# Swapping side chains on a minibinder for a Psychromonas NERD domain protein

The target is a NERD domain-containing protein from Psychromonas sp. Urea-02u-13, possibly a single domain of it. The site spans helical surfaces and neighbouring loops, mixing nonpolar and charged side chains.

Target sequence: MIIKDAFIEMQSRYLKILNNYYPAHESTGFTERNLTNNFVASMEKIIGNNCISWFEAPITDKESLHVDAIIFDLSSKTLFIIEAKRLKSVSNLGSVRDDIVRMHTKNYISKLEDELIDIQINKRFAIVLADVWTENDATKNIYKNWPKCIAGEDFYYSDKLGFESVNRENEWKRKYNILIAVDEIKI

Starting minibinder: SLAEIASRMNRLELRILDMALYGALFAVQNSKSMSDEDKARRTSALEAAIAIVEAQQRITAAEEERRRQ

Predicted complex (target, then binder):
């Protein structure tokens, strides 16, 4: 499955960062843009040349409202809508749920697809990316209960990956984890 | 009843309700101020509500799939 393979590739990219890059220092040095960028790059590697990726894609009549990224796989005529969140507390889970709701709305989807020239999309996926540093009970419980901490209906795909293989010099970075939850959008 | 309310919801509304119930359940389970007895009681009530909503989600999903055929 393309999404699962991309998430595993994303883990490989993050392992290199965690072992080799300063200031990937503590949780404050990481950004949602890095989650989005590393996942999109991983998807493009797996899909190949026949896709379009766009960051901060406009999603309504309001010019200031954007989704973090989209990917159109032109061969399979598949839309991937991507939102990323950093999870530091239980309250951040509300923002994840809001993103899921927005990605399922017809107006949201129609606006993204209207920019395609003579291409009809057949499949659509809402992808939530997240990271978490398991530094306290709340963040440990988010990791432990992912994705049930956000919803109970079976996701099309969900996963979580840690970094136990990080070098001993960077052992403290083993608290870092990446998370994914994917819904198929049926319209 | 919750079952009656849920039966009138569309697929997106049911998804929102499901997420709200799991959010409440997670908050109860992570509460530092609630007694173990209160946690158990609220957990049981929330799990019963979730079961009702998820049963309706399956019914609504099956109905939508039938219409596509």
């Amino acid at each position: 499955m393309i999404i699962k393979d991309a998430f595993i590739e994303m883990q490989s990219r993050y392992l290199k960062i965690l072992n080799n890059y300063y200031p990937a220092h503590e949780s404050t040095g990481f950004t949602e843009r890095n989650l989005t960028n590393n996942f999109v790059a991983s998807m493009e590697k797996i899909i190949g040349n026949n896709c379009i990726s766009w960051f901060e894609a406009p999603i309504t009549d309001k010019e200031s409202l954007h989704v973090d990224a989209i990917i159109f796989d032109l061969s399979s005529k598949t839309l991937f809508i991507i939102e990323a969140k950093r999870l530091k507390s239980v309250s951040n889970l509300g923002s994840v749920r809001d993103d899921i709701v927005r990605m399922h709305t017809k107006n949201y989807i129609s606006k993204l697809e209207d920019e395609l020239i003579d291409i009809q999309i057949n499949k659509r996926f809402a992808i939530v990316l997240a990271d978490v540093w398991t530094e306290n009970d709340a963040t440990k419980n988010i990791y432990k209960n992912w994705p049930k901490c956000i919803a109970g209906e079976d996701f099309y795909y969900s996963d979580k990956l840690g970094f136990e293989s990080v070098n001993r010099e960077n052992e403290w970075k083993r608290k870092y984890n990446i998370l994914i939850a994917v819904d198929e959008i049926k319209i | 009843s919750l079952a009656e309310i849920a039966s009138r919801m569309n697929r997106l509304e049911l998804r929102i309700l499901d997420m709200a119930l799991y959010g409440a359940l997670f908050a109860v389970q992570n509460s530092k101020s609630m007694s173990d007895e209160d946690k158990a009681r609220r957990t049981s009530a929330l799990e019963a509500a979730i079961a009702i909503v998820e049963a309706q989600q399956r019914i609504t999903a099956a109905e939508e799939e039938r219409r596509r055929q």

All structures and binding effects here are computed, not measured. Residues numbered up to 69 are the binder's, and those from 90 upward are the target's.

The binder starts with its second helix across the site. R15 forms salt bridges with target E153 and D183, and D18 hydrogen-bonds to the backbone of G152 and E153. I16, M19, Y22, F26 and N30 lie against the target further along.

## The near end of helix 2

The first swap is R11W, replacing a binder arginine that only grazes target K186. The variant shows improved predicted binding and becomes the best design so far. W11 rests against target H104, so a broad aromatic ring probably finds useful packing where the arginine offered little.

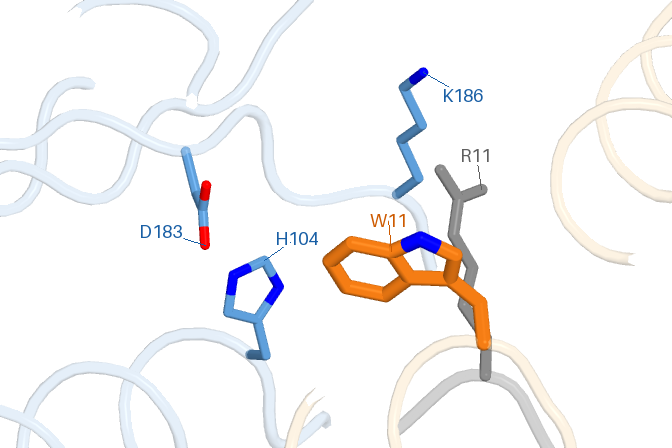
R11W near target H104, D183 and K186, with the old side chain gray, the new one orange and target residues blue. Only one of the repeated predictions is pictured each time, with dashes for its possible hydrogen bonds; a bond that most other predictions lack is treated as absent in the text.

Next come I16T and D18L together. I16 leans on target V101, and D18 hydrogen-bonds to the G152 backbone. The pair is expected to strengthen the complex, and both swaps carry forward. T16 still meets V101, while L18 has no lasting partner. R15 gains a hydrogen bond to the D154 backbone and leaves F155, and M19 reaches V101. Removing an aspartate beside an acidic loop may help, but neither swap can be credited alone.

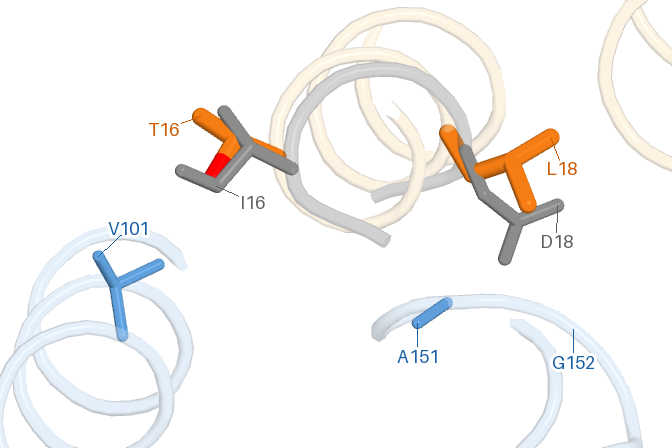
I16T and D18L beside target V101, A151 and G152.

## Around the edges of the site

One design combines R15H, N30H and R68Y. R15 holds the target's D154 backbone and D183, N30 hydrogen-bonds to and rests on N141, and R68, in helix 3, lies against the like-charged K186. The modelled complex binds far less tightly than the best design so far, and the swaps are dropped. The binder cannot be placed reliably, so there are no new contacts to read and no single swap to blame.

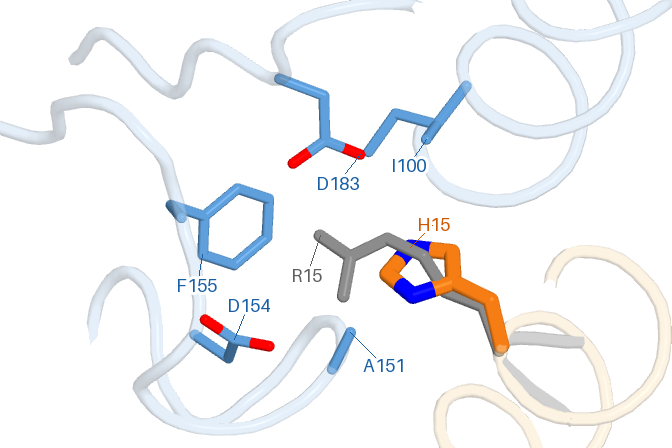
R15H, laid onto the earlier design's pose, with target I100, A151, D154, F155 and D183.

R42Q changes a helix 3 residue that makes no consistent contact with the target. Predicted binding is about unchanged, and R42 stays. The glutamine also stays clear, which likely explains why the lost charge matters little.

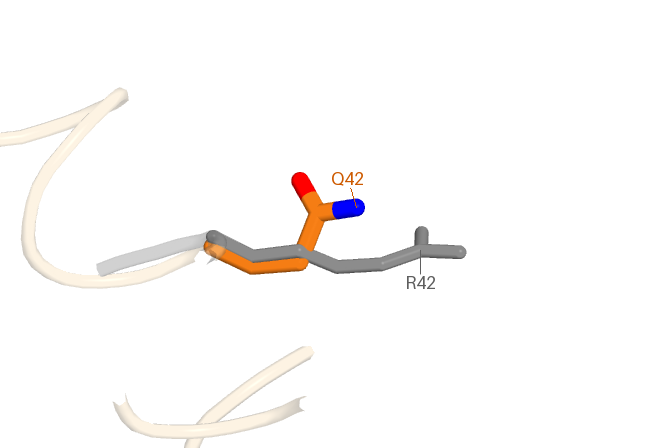
R42Q, with no target residue close enough to draw.

N30H now comes alone, replacing the asparagine that hydrogen-bonds to target N141. The swap is expected to strengthen the complex and joins the best design so far. H30 lies against N141 without the hydrogen bond. Its flat ring may cover this polar edge better than the smaller amide does.

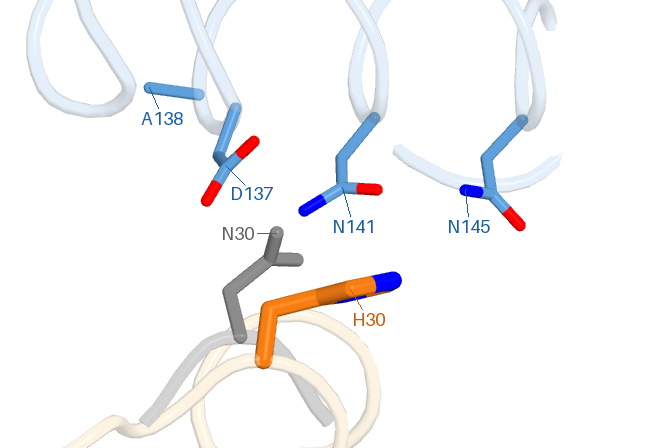
N30H among target D137, A138, N141 and N145.

## Facing the acidic loop

R15L replaces the arginine that bonds to the target's D154 backbone and pairs with D183. The modelled complex binds far less tightly, and R15 is retained. No dependable pose emerges. Leucine can make neither polar interaction, and with these neighbours nothing seems to compensate.

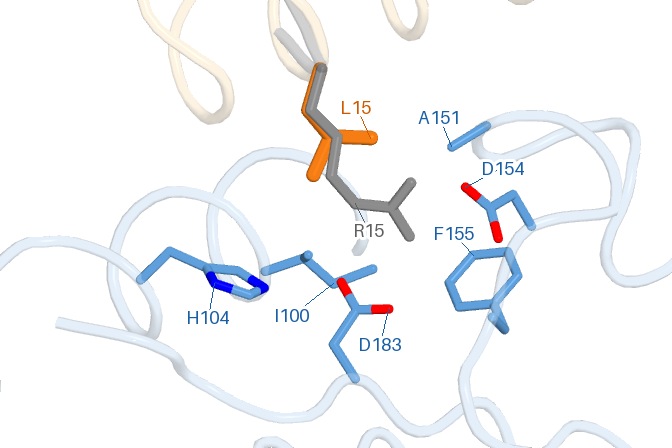
R15L, laid onto the earlier design's pose, with target I100, H104, A151, D154, F155 and D183.

L18K puts a positive charge where the leucine has no regular target partner. The variant shows reduced predicted binding and is set aside. K18 forms a salt bridge with target D154, as does R15, which loses its hydrogen bond to that residue's backbone. M19 shifts from V101 to I150. The two positive side chains may be competing for one aspartate, at the expense of the earlier fit.

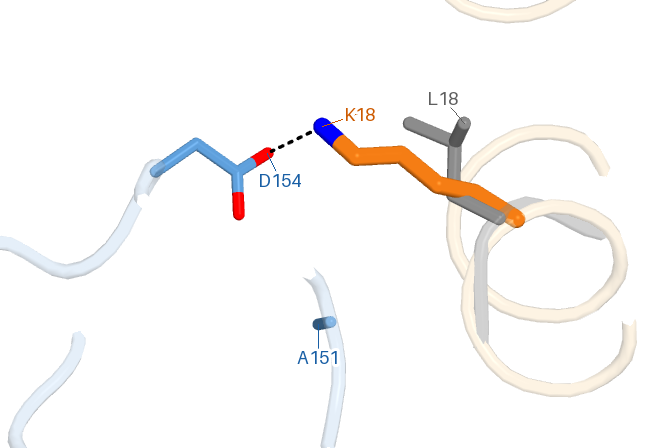
L18K beside target A151 and D154.

Another design pairs T16V with L18K. T16 by now only brushes target V101, and L18 is unengaged. The pair is expected to weaken the complex greatly and is not kept. V16 settles against V101 and K18 bridges to D154, while R15 again loses its backbone hydrogen bond. That loss may contribute, but the contacts do not explain why the drop exceeds that of L18K alone.

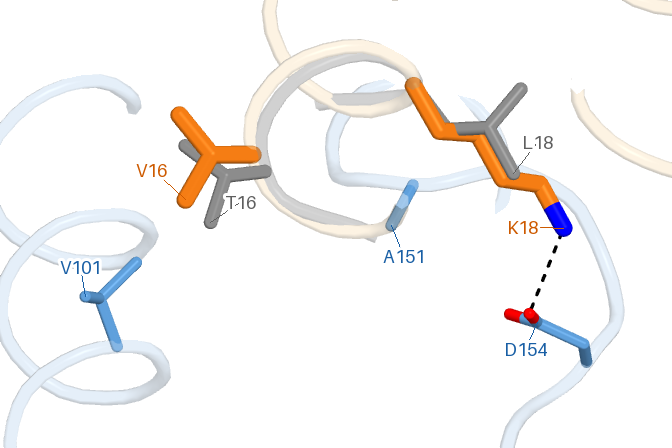
L18K and T16V with target V101, A151 and D154.

I5E, in helix 1, is then combined with L18K, and neither old residue holds on to the target. The modelled complex binds less tightly than the best design so far, which stands. E5 stays away from the target. K18 and R15 both pair with D154, and R15's backbone hydrogen bond disappears. M19 gains contact with I150 and a backbone hydrogen bond to R97. The resemblance to L18K alone suggests that I5E matters little.

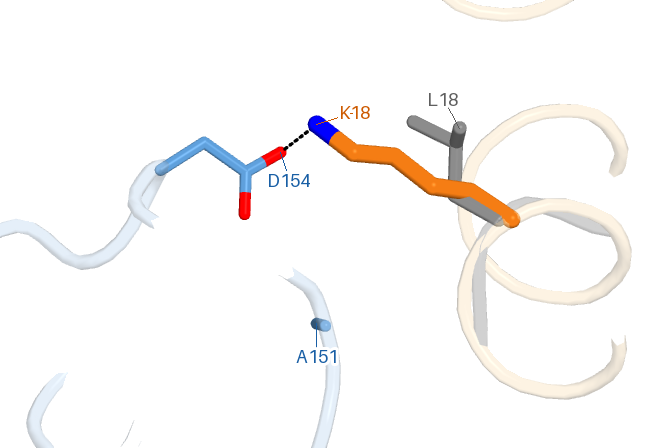
L18K next to target A151 and D154.

## Helix 3

T43V replaces a threonine that lies outside the binder's contact surface. The variant shows essentially unchanged predicted binding, and T43 remains. The similarly sized valine does not engage the target either, so the interface probably feels little difference.

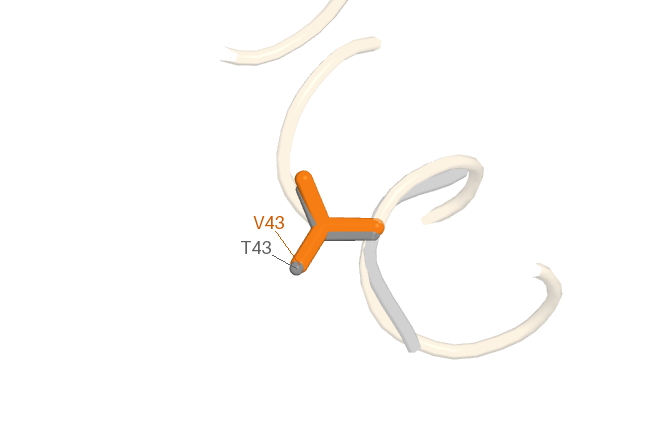
T43V, with no target residue near enough to show.

## The middle of helix 2

Y22A removes a ring that lies across target K148, A151 and G152. The swap is expected to weaken the complex sharply and is discarded. A22 only skims R97 and the stretch from K148 to G152. L18 reaches A151 and binder E54 hydrogen-bonds to the E153 backbone, but F26 loses N145. A methyl group probably cannot cover the surface that the ring does.

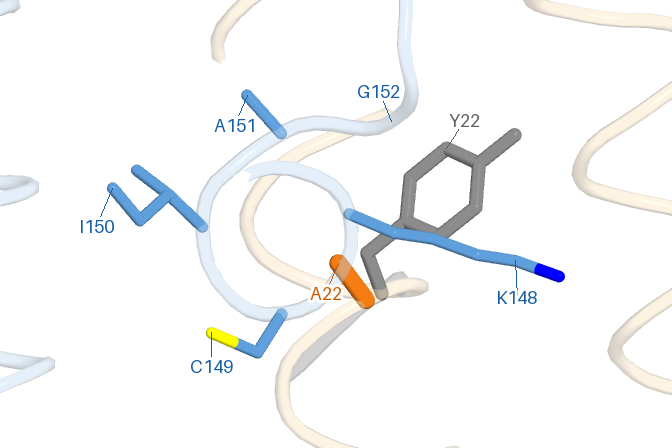
Y22A against target K148, C149, I150, A151 and G152.

M19V shortens a side chain that touches target R97, I100, V101 and A151. The modelled complex binds much less tightly, so M19 stays. V19 keeps R97 and V101 but misses I100 and A151. H30 gains a hydrogen bond to N141, while binder K32 loses a salt bridge to D137. The long, flexible methionine seems to reach nonpolar surface that a short, branched residue cannot.

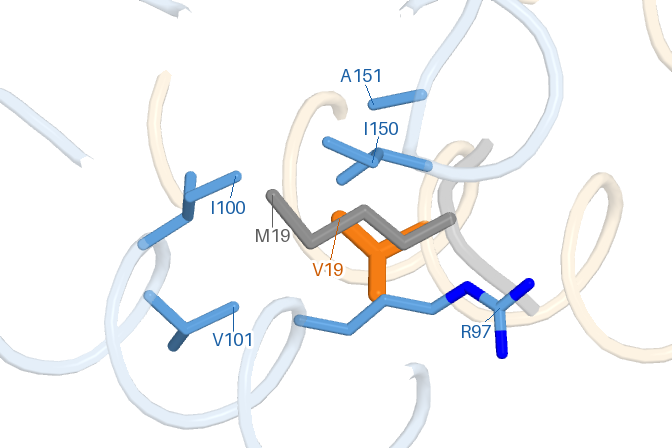
M19V among target R97, I100, V101, I150 and A151.

F26I alters the residue nestled among target V90, L93, N141, I142, N145 and C149. The variant shows greatly reduced predicted binding and is not carried forward. I26 retains only V90 and C149. H30 picks up V90 and A138, and binder Q57 hydrogen-bonds to D154, but the K32 bridge to D137 goes. Isoleucine is nonpolar too, so the pocket apparently needs the ring's size and shape.

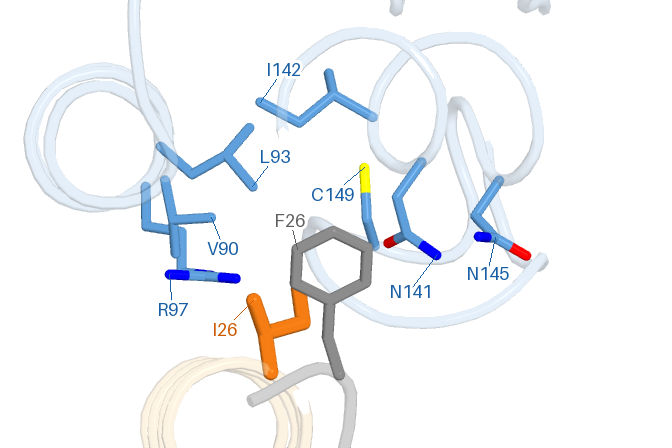
F26I with target V90, L93, R97, N141, I142, N145 and C149.

## Across the binding face

R15M exchanges the arginine tied to target D154 and D183 for a long, uncharged side chain. This is expected to weaken the complex severely, and the best design so far stands. The prediction gives no trustworthy placement. Length alone apparently cannot replace those polar links in this setting.

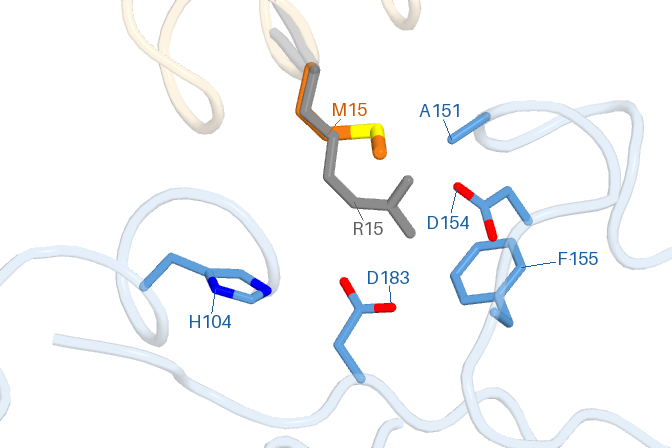
R15M, laid onto the earlier design's pose, with target H104, A151, D154, F155 and D183.

F26A, Q57N and R68I arrive together. F26 fills its pocket, Q57 lightly touches target D154, and R68 rests on K186. The modelled complex binds far less tightly, and none of the swaps is kept. The binder's position is too uncertain to give contacts. Emptying the pocket is a plausible cause given F26I, though the helix 3 swaps may contribute.

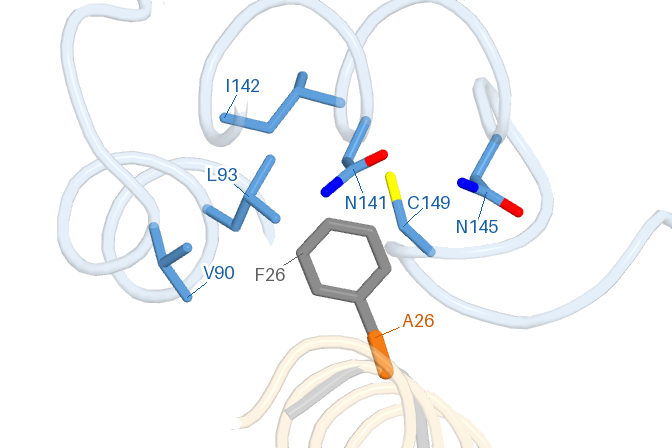
F26A, laid onto the earlier design's pose, with target V90, L93, N141, I142, N145 and C149.

R15L, T16V and L18K are combined next. R15 links to the target's D154 backbone and D183, T16 brushes V101, and L18 has no firm contact. The variant shows improved predicted binding and becomes the best design so far. L15 lightly touches I100, H104 and A151, V16 sits against V101, and K18 lies on A151 instead of bridging to D154. Binder E54 comes close to the like-charged D154.

Both R15L alone and T16V with L18K are predicted to be much worse, so the gain belongs to the combination. Perhaps K18 keeps a positive charge near the acidic loop without competition from R15, allowing a more nonpolar fit. The contacts do not establish this.

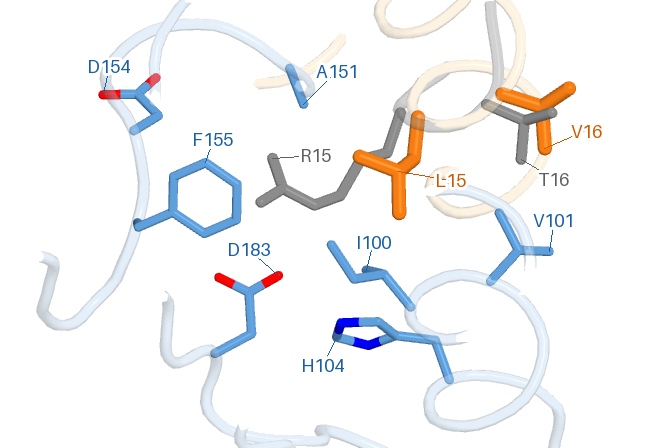
R15L and T16V with target I100, V101, H104, A151, D154, F155 and D183.

## The whole interface

That design is the best overall, with a confidently modelled interface and far better predicted binding than the start. Its net changes are R11W, R15L, I16V, D18K and N30H.

Final sequence: SLAEIASRMNWLELLVLKMALYGALFAVQHSKSMSDEDKARRTSALEAAIAIVEAQQRITAAEEERRRQ

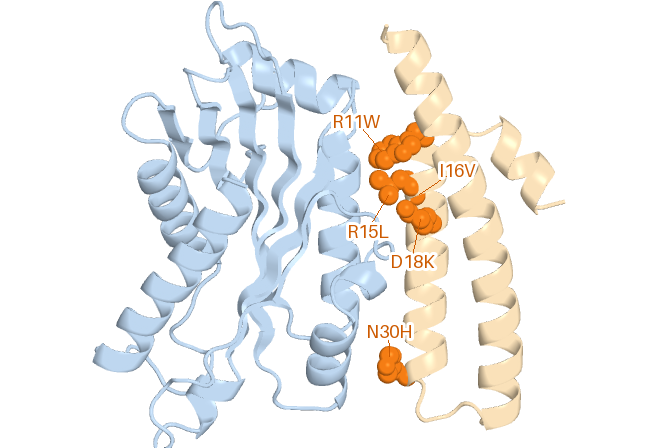
The final complex, with the target pale blue, the binder pale orange and side chains that differ from the start as orange spheres.

The predictions favor a binder whose second helix presents large, well-fitting side chains. Position 26 wants an aromatic ring in the pocket around target V90, L93, I142 and C149. Position 22 wants a broad side chain like tyrosine over K148, A151 and G152, and position 19 a long nonpolar one reaching I100 and A151. Avoid shrinking any of these.

At the ends, the predictions favor tryptophan at 11 against target H104 and histidine at 30 against N141. Binder L12 and V16 cover V101, K32 pairs with D137, and R68 rests on K186. The swaps at 42 and 43, away from the target, offer no predicted gain.

Positions 15, 16 and 18 are best chosen together. R15 is workable with T16 and L18, but the predictions prefer L15 with V16 and K18. Avoid removing the arginine on its own or adding K18 beside it, even when the lysine makes a new salt bridge.